Researcher: The target is the [ribosomal protein bS18]-alanine N-acetyltransferase of Mergibacter septicus.

Target sequence: MSDLNITPLTLNDLPIILQIEQSSQVIPWRLQSFQECCTEQYINLKLTKNQEIIGYCICHHLLDEATLFNIAISPNFQAKGYGRLLLQYLNQQLQAKGCSTLWLEVRESNLAAQHLYQTIGFQTLTVRKEYYRTPDNGRENAVIMAYYF

Starting minibinder: VRRRRFRLRAYYPRRDGDGDIIEFTITFDSDTGEATAEGDDPDAEFYVPRYIRIFLRYYGSPYPEGIEIEEIER

Structure prediction before any mutation:
Amino acid sequence: MSDLNITPLTLNDLPIILQIEQSSQVIPWRLQSFQECCTEQYINLKLTKNQEIIGYCICHHLLDEATLFNIAISPNFQAKGYGRLLLQYLNQQLQAKGCSTLWLEVRESNLAAQHLYQTIGFQTLTVRKEYYRTPDNGRENAVIMAYYF
Amino acid sequence: VRRRRFRLRAYYPRRDGDGDIIEFTITFDSDTGEATAEGDDPDAEFYVPRYIRIFLRYYGSPYPEGIEIEEIER
């Protein structure tokens, strides 16, 4: 049986988290962005397999609402259900805290992530035109989705 | 004073690199207990309602870390 654990992400994890971010995101966050999310309103989680960090998420929770700002799985571990596992754990934590709505924004071109979110129970609400920058100095739409607890 | 104005500032992460400090003006009506946002930011509809609820929930109390409120002159 694999040794899978989901635990709070801490400042000491950020060097590894940044490596995963840089290898898995279209436009990666810089270290400072992660540091800005290390406050008590955030529920930040890491997924480890055999003590190796293979994924993480950054979620802001205040009052009855939450927003998933970042989620990544290391490239070698993608498409194996780990993203689903991490999100389902996050939802359980938010439900236990009395959250009523979890929001997210996702690139319109990221069909795999949208499909994952839909199968978990997220609903597509609207589109933000030209919200995301692309690496080629263009822009693409964001799809706004919500999970209702 | 019936109508008071506040500047709200908060860090808002983004998936396309750096996050931003979001910033907008709130007008609070002490007679009705209602707060409204000012500005023409086309992205505002996605974050302003949440921050208005936070503003109202903590009105008169210290705000959570990362959310700054400053009353501004009328």

Modeller: All structures and binding outcomes here are computed predictions, not measurements.

Researcher: How does the first trial, P13F/R15D/G17Y, affect affinity?

Modeller: Predicted affinity decreases, and no reliable pose emerges. In the starting binder's loop, Pro13 rests against the target's Trp29, Cys37 and Phe69, Arg15 against its Tyr132, and Gly17 grazes the surface. Aromatic rings at 13 and 17 may be too bulky, though the mutations can't be separated.

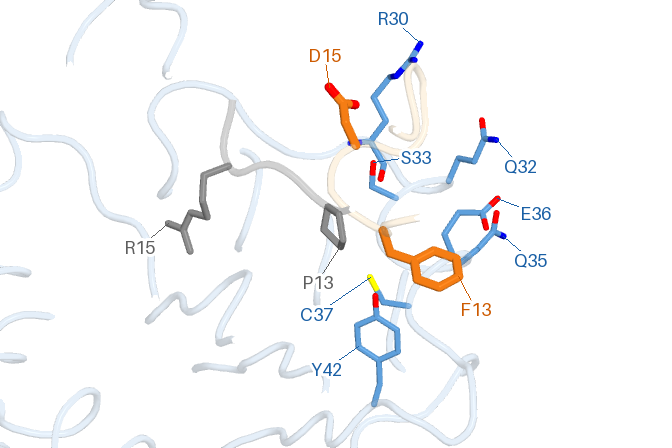
R15D and P13F overlaid on the earlier pose near target Ser33, Glu36 and Cys37, with old side chains gray, new ones orange and target residues blue. These views use one predicted model apiece and draw its polar contacts as dashes; only those that persist from model to model count as bonds in the text.

Researcher: Is R50L/I54V bad news for binding?

Modeller: No, predicted binding rises, and this becomes the working design. On the binder's helix, Arg50 hydrogen-bonded to target His60, Thr67 and the Glu65 backbone; Leu50 simply lies against that glutamate. Val54 keeps isoleucine's contacts with target Leu62 and Leu63. Compact hydrophobic side chains may seat the helix better.

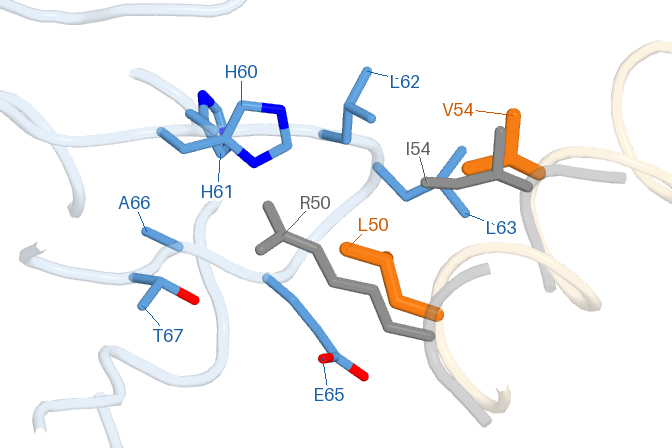
R50L and I54V beside target His60, Leu62, Leu63, Glu65 and Thr67.

Researcher: If we make P13Y/R15L/D16V, do we lose affinity?

Modeller: Yes, predicted affinity falls sharply, with no dependable pose. A large ring again replaces the binder's Pro13. The mutations also remove Arg15's hydrogen bond to the target's Glu105 backbone and Asp16's salt bridge to target Arg107. Any of these could matter.

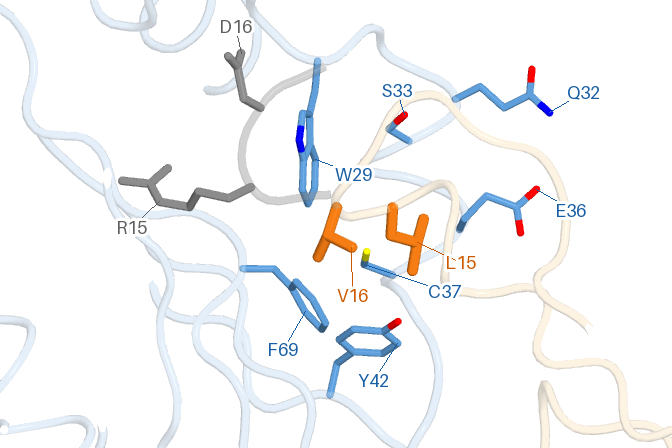
R15L and D16V overlaid on the earlier pose, with target Trp29, Ser33 and Phe69.

Researcher: Does Y12R/R15F/D20E improve binding?

Modeller: Yes, in the prediction, so it is carried forward. The binder's Phe15 trades arginine's hydrogen bond for broader packing, against target Thr67, Phe69, Leu104, Glu105, Tyr131 and Tyr132. Its Arg12 touches target Phe69 as tyrosine did, and Glu20 makes no lasting contact. Filling that partly aromatic pocket is a plausible, unisolated explanation.

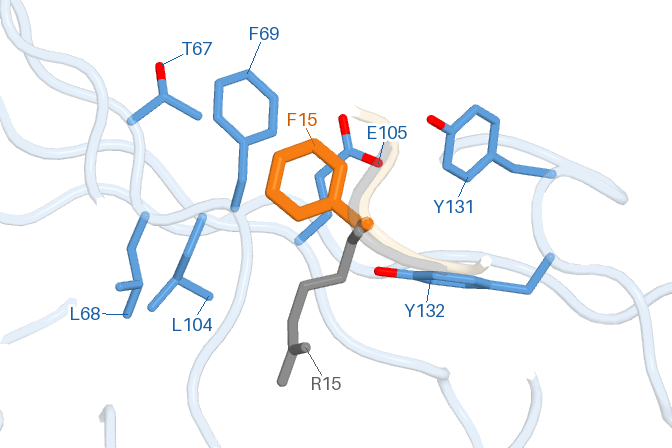
R15F among target Phe69, Leu104, Tyr131 and Tyr132.

Researcher: Would P13I/R14K/L50Y be a stronger or weaker candidate?

Modeller: Much weaker, the prediction suggests, with no credible pose. Lysine preserves the charge of binder Arg14, which lay against target Tyr131. But isoleucine removes Pro13's backbone constraint, and tyrosine might crowd the spot where Leu50 meets target Leu62, Leu63 and Glu65.

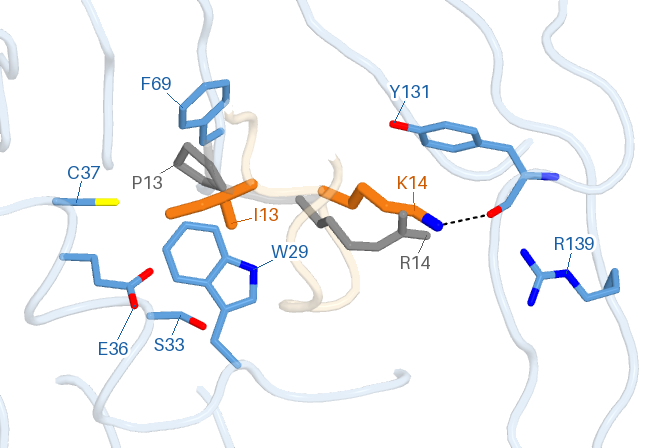
P13I and R14K near target Trp29, Cys37, Phe69 and Tyr131.

Researcher: What is the effect of D18N/G19D/R57V?

Modeller: Predicted affinity drops steeply, and the placement is unreliable. The binder's Asp18 formed a salt bridge with target Arg30, which neutral asparagine cannot. Replacing Gly19 may restrict the loop, and valine has less reach than Arg57, which touched target Leu63.

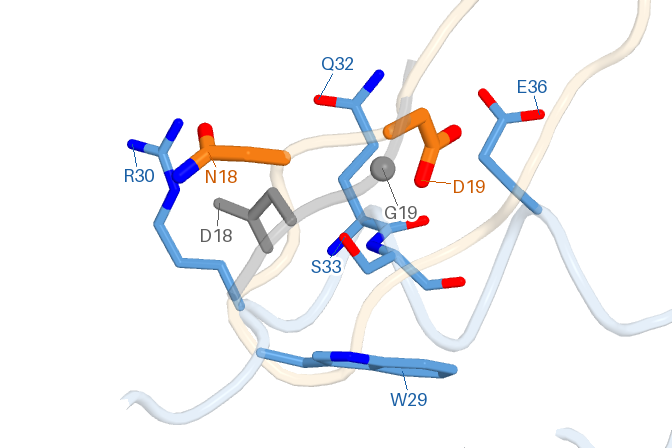
D18N and G19D overlaid on the earlier pose near target Arg30 and Ser33.

Researcher: Does R12V/G17Y/P64H spell trouble?

Modeller: Yes, predicted binding suffers badly, leaving no trustworthy pose. The binder's Gly17 hydrogen-bonded through its backbone to target Ile27 and Trp29, a close approach that may leave no room for tyrosine. Also replaced are Arg12, against target Phe69, and Pro64, against target Leu62.

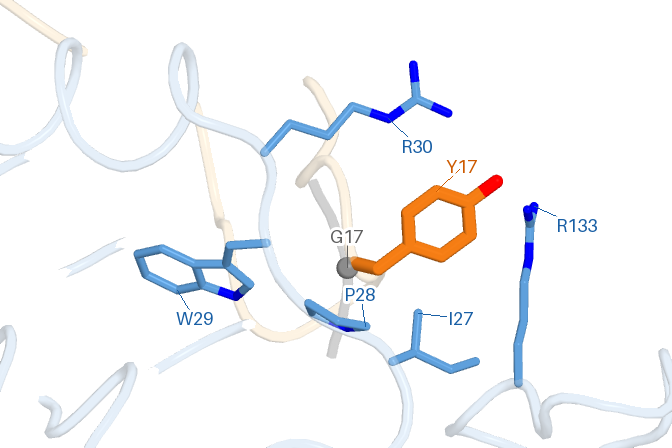
G17Y beside target Ile27, Pro28 and Trp29.

Researcher: Do we lose affinity with R14W/F46D/L50V?

Modeller: Yes, a great deal is predicted to go, and no convincing pose remains. Tryptophan adds bulk where binder Arg14 lay by target Trp29 and Tyr131. Aspartate removes the Phe46 ring from target Arg128 and Ile144, and valine shortens Leu50. The blame can't be assigned.

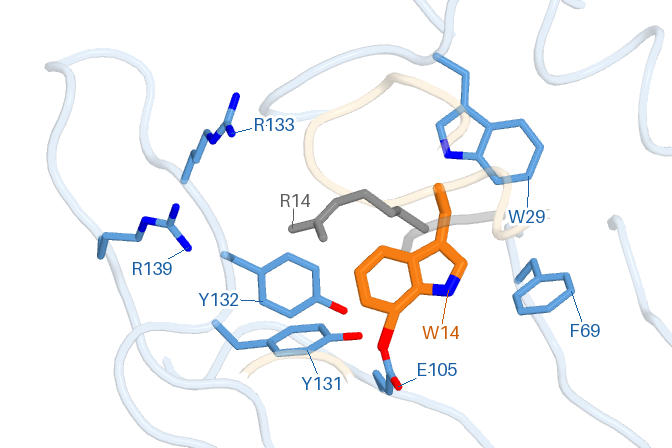
R14W near target Trp29, Tyr131 and Arg139.

Researcher: Does Y11H/L50R/E65A help binding?

Modeller: No, predicted binding is far worse, and the pose shifts. His11 loses tyrosine's hydrogen bond to target Ser33 and its packing on Glu36. Ala65 loses the binder glutamate's hold on target Thr39, Glu40 and Gln41. Arg50 forms a salt bridge with the target's Glu65 but leaves Leu62 and Leu63, so the new charge pair apparently doesn't compensate.

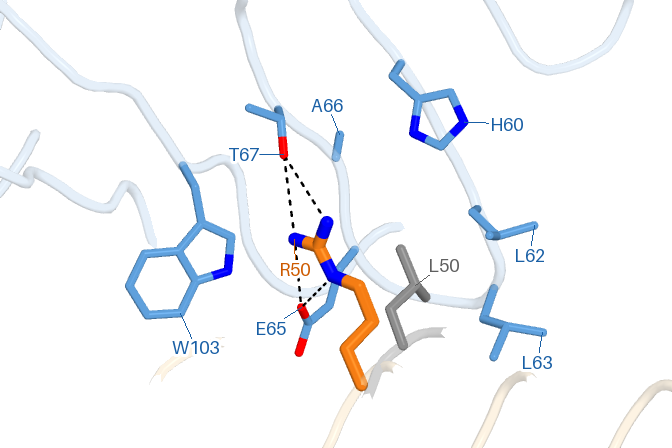
L50R among target Leu62, Leu63, Glu65 and Thr67.

Researcher: Is G19R/S61Q stronger or weaker?

Modeller: Weaker, by the prediction. The binder's Gly19 skimmed target Ser33, and Arg19 only brushes Glu36, while position 61 stays out of contact. Binder Tyr11 loses both Ser33 and Glu36, so arginine may be disturbing its neighbourhood.

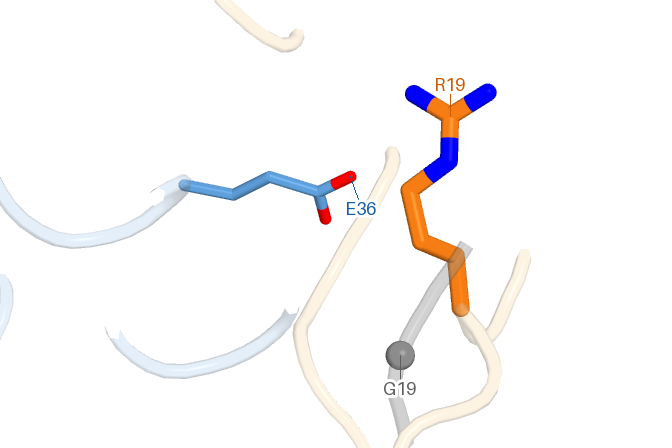
G19R near target Glu36.

Researcher: How does P13L/D16M/I67Y affect affinity?

Modeller: Predicted affinity decreases greatly, without a reliable pose. Methionine cannot make binder Asp16's salt bridges to target Arg107 and Arg133, and tyrosine enlarges Ile67, which touched target Gln41. Every Pro13 replacement so far accompanies a lost pose, suggesting proline shapes the loop, though it never changes alone.

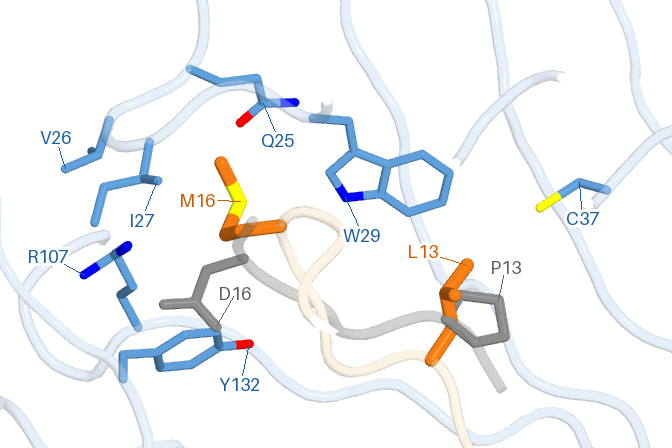
D16M and P13L with target Trp29, Cys37, Arg107 and Tyr132.

Researcher: Is Y11H/F15L/S61Q bad news?

Modeller: Yes, predicted binding suffers, and the binder shifts. Its His11 loses the bond to target Ser33 and hardly reaches Glu36. Leu15 leaves much of phenylalanine's pocket, touching target Asn70 and Tyr132 and bonding through its backbone to Trp29. Gln61 makes no stable contact. Either of the first two mutations could be responsible.

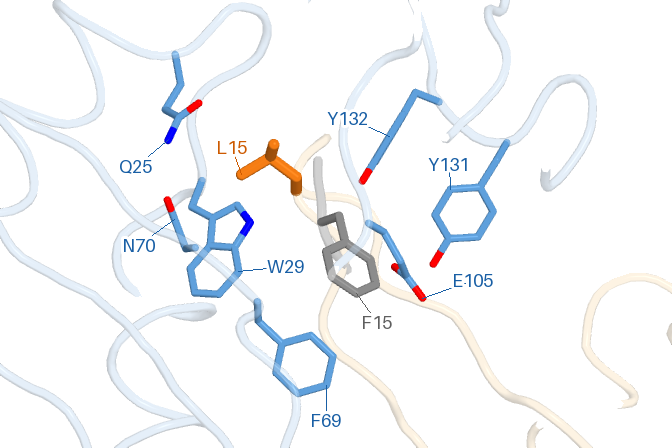
F15L near target Trp29, Asn70 and Tyr132.

Researcher: If we make D18N/D43V/F46Y, does affinity go down?

Modeller: Yes, predicted affinity falls a long way. The binder's Asn18 hydrogen-bonds to target Arg30 without the salt bridge. Val43 swaps a salt bridge with target Arg128 for packing, and Tyr46 moves from Arg128 and Ile144 to Trp103, Leu125 and Thr126. Losing acidic partners for these arginines plausibly hurts.

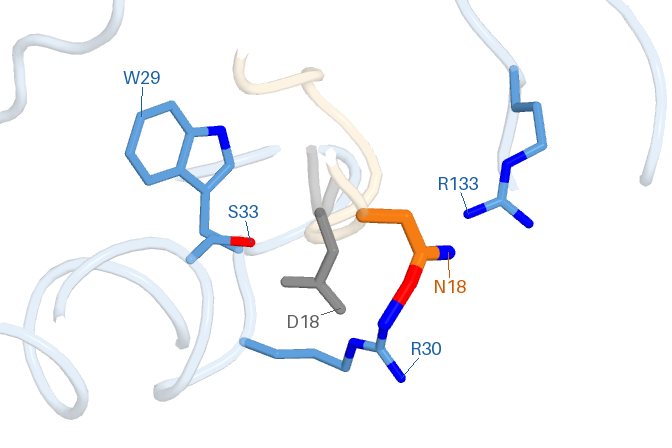
D18N beside target Arg30 and Ser33.

Researcher: Does Y11H/F15L/R53K improve binding?

Modeller: No, predicted binding worsens, with another shifted pose. The binder's His11 and Leu15 behave as in their previous pairing. Its Lys53 keeps arginine's salt bridges to target Asp64 and Glu65 but loses contact with Leu63. The shared pair is suspect, though its members remain entangled.

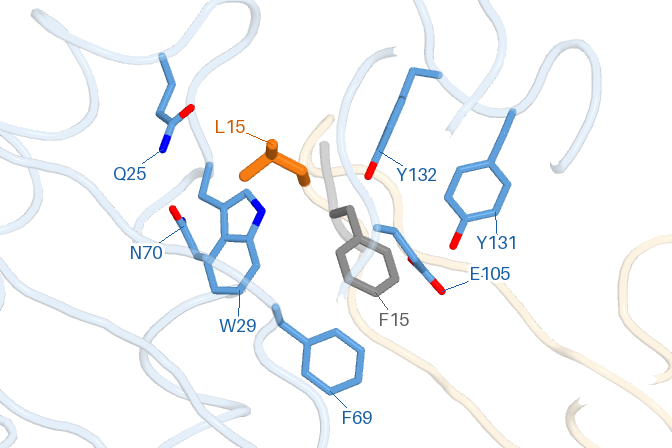
F15L with target Trp29, Phe69, Asn70 and Tyr132.

Researcher: Would R14K/F15L/F46I be stronger or weaker?

Modeller: Stronger, it seems from the prediction, and it becomes the working design. The binder's Lys14 keeps the backbone bond to target Trp29, adds a bond to Tyr131's backbone, and no longer sits close to positive Arg133. Leu15 nestles against target Trp29, Asn70 and Tyr132, while Ile46 keeps Arg128 and exchanges Ile144 for Tyr131. Binder Arg12 gains a salt bridge to target Glu105 and a hydrogen bond to Tyr131. No single mutation earns the credit, but Leu15 works in this company, pointing toward Y11H in the earlier pairings.

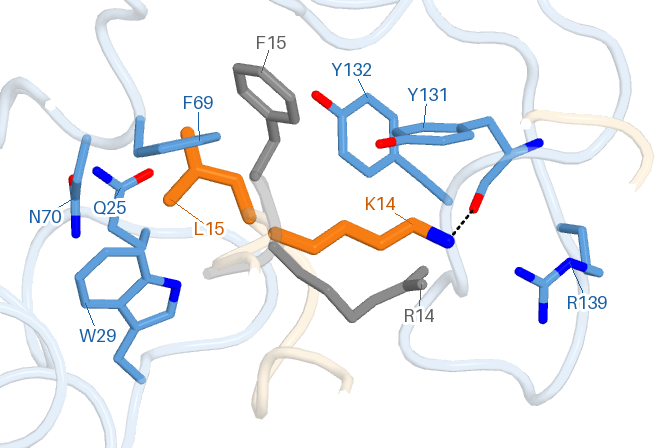
F15L and R14K among target Trp29, Asn70, Tyr131 and Tyr132.

Researcher: What does G19R/A37G/G66D do to affinity?

Modeller: Predicted affinity decreases. The binder's Asp66 gains a hydrogen bond to target His60, while Arg19 and Gly37 make no lasting contact. Binder Tyr11 again loses target Ser33 and Glu36. Glycine may also destabilize the binder's strand at 37.

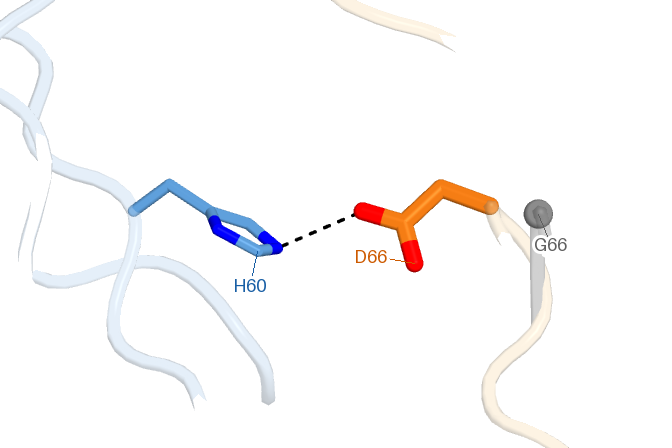
G66D near target His60, with the old binder overlaid on the new pose.

Researcher: Is G19R/R53K bad for binding?

Modeller: Yes, predicted binding suffers. The binder's Lys53 keeps arginine's contacts, and Arg19 now forms a salt bridge with target Glu36. Yet Tyr11 lets go of the target, as in every G19R variant, so the arginine probably costs more than it adds.

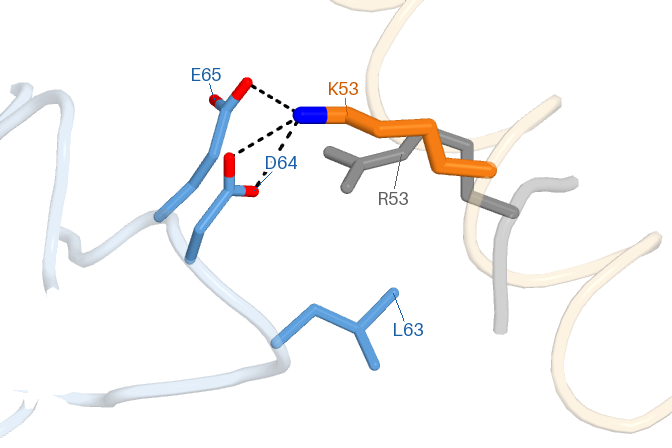
R53K beside target Leu63, Asp64 and Glu65.

Researcher: Do we lose affinity with D16L/E45D/R53K?

Modeller: Yes, the predicted loss is large. The binder's Leu16 touches target Ile27 and Arg133 but forfeits aspartate's salt bridge and hydrogen bonds to Arg133. Asp45, shorter than glutamate, no longer reaches target Arg128. Lys53 keeps its salt bridges but leaves target Leu63. The lost acid–arginine pairs are the likeliest cause.

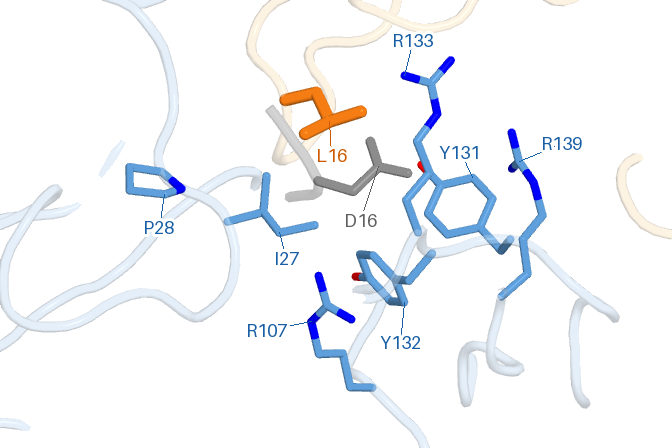
D16L near target Ile27, Tyr132 and Arg133.

Researcher: Which design is best overall?

Modeller: The one from the R14K/F15L/F46I trial, which carries Y12R/R14K/R15L/D20E/F46I/R50L/I54V relative to the start. It is predicted to bind far better than the starting design, with a confidently modelled interface.

Final sequence: VRRRRFRLRAYRPKLDGDGEIIEFTITFDSDTGEATAEGDDPDAEIYVPLYIRVFLRYYGSPYPEGIEIEEIER

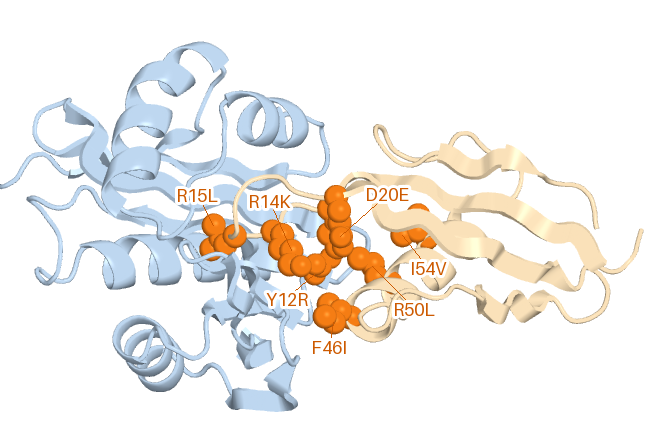
The final complex, with the target pale blue, the binder pale orange and side chains that differ from the start as orange spheres.

Researcher: What does this target want from a binder?

Modeller: The predictions favor a closely fitted loop supported by a helix, though mutations always came in groups, so individual preferences are inferences. Around the loop, they favor binder Tyr11 against target Ser33 and Glu36, Arg12 by Glu105, and Pro13 against Trp29, Cys37 and Phe69. Lys14 and a hydrophobic residue at 15, leucine in the best design, suit the target's Tyr131 and Tyr132 region. Binder positions 17 and 19 do best as glycine.

Acidic side chains at binder 16, 18 and 45 are favored opposite target Arg133, Arg30 and Arg128, respectively. On the helix, hydrophobic Ile46, Leu50 and Val54 supply packing, while Arg53 pairs with target Asp64 and Glu65.

The predictions argue against replacing Pro13 or Tyr11, enlarging the loop glycines, neutralizing those acids, or adding a salt bridge at the expense of existing packing.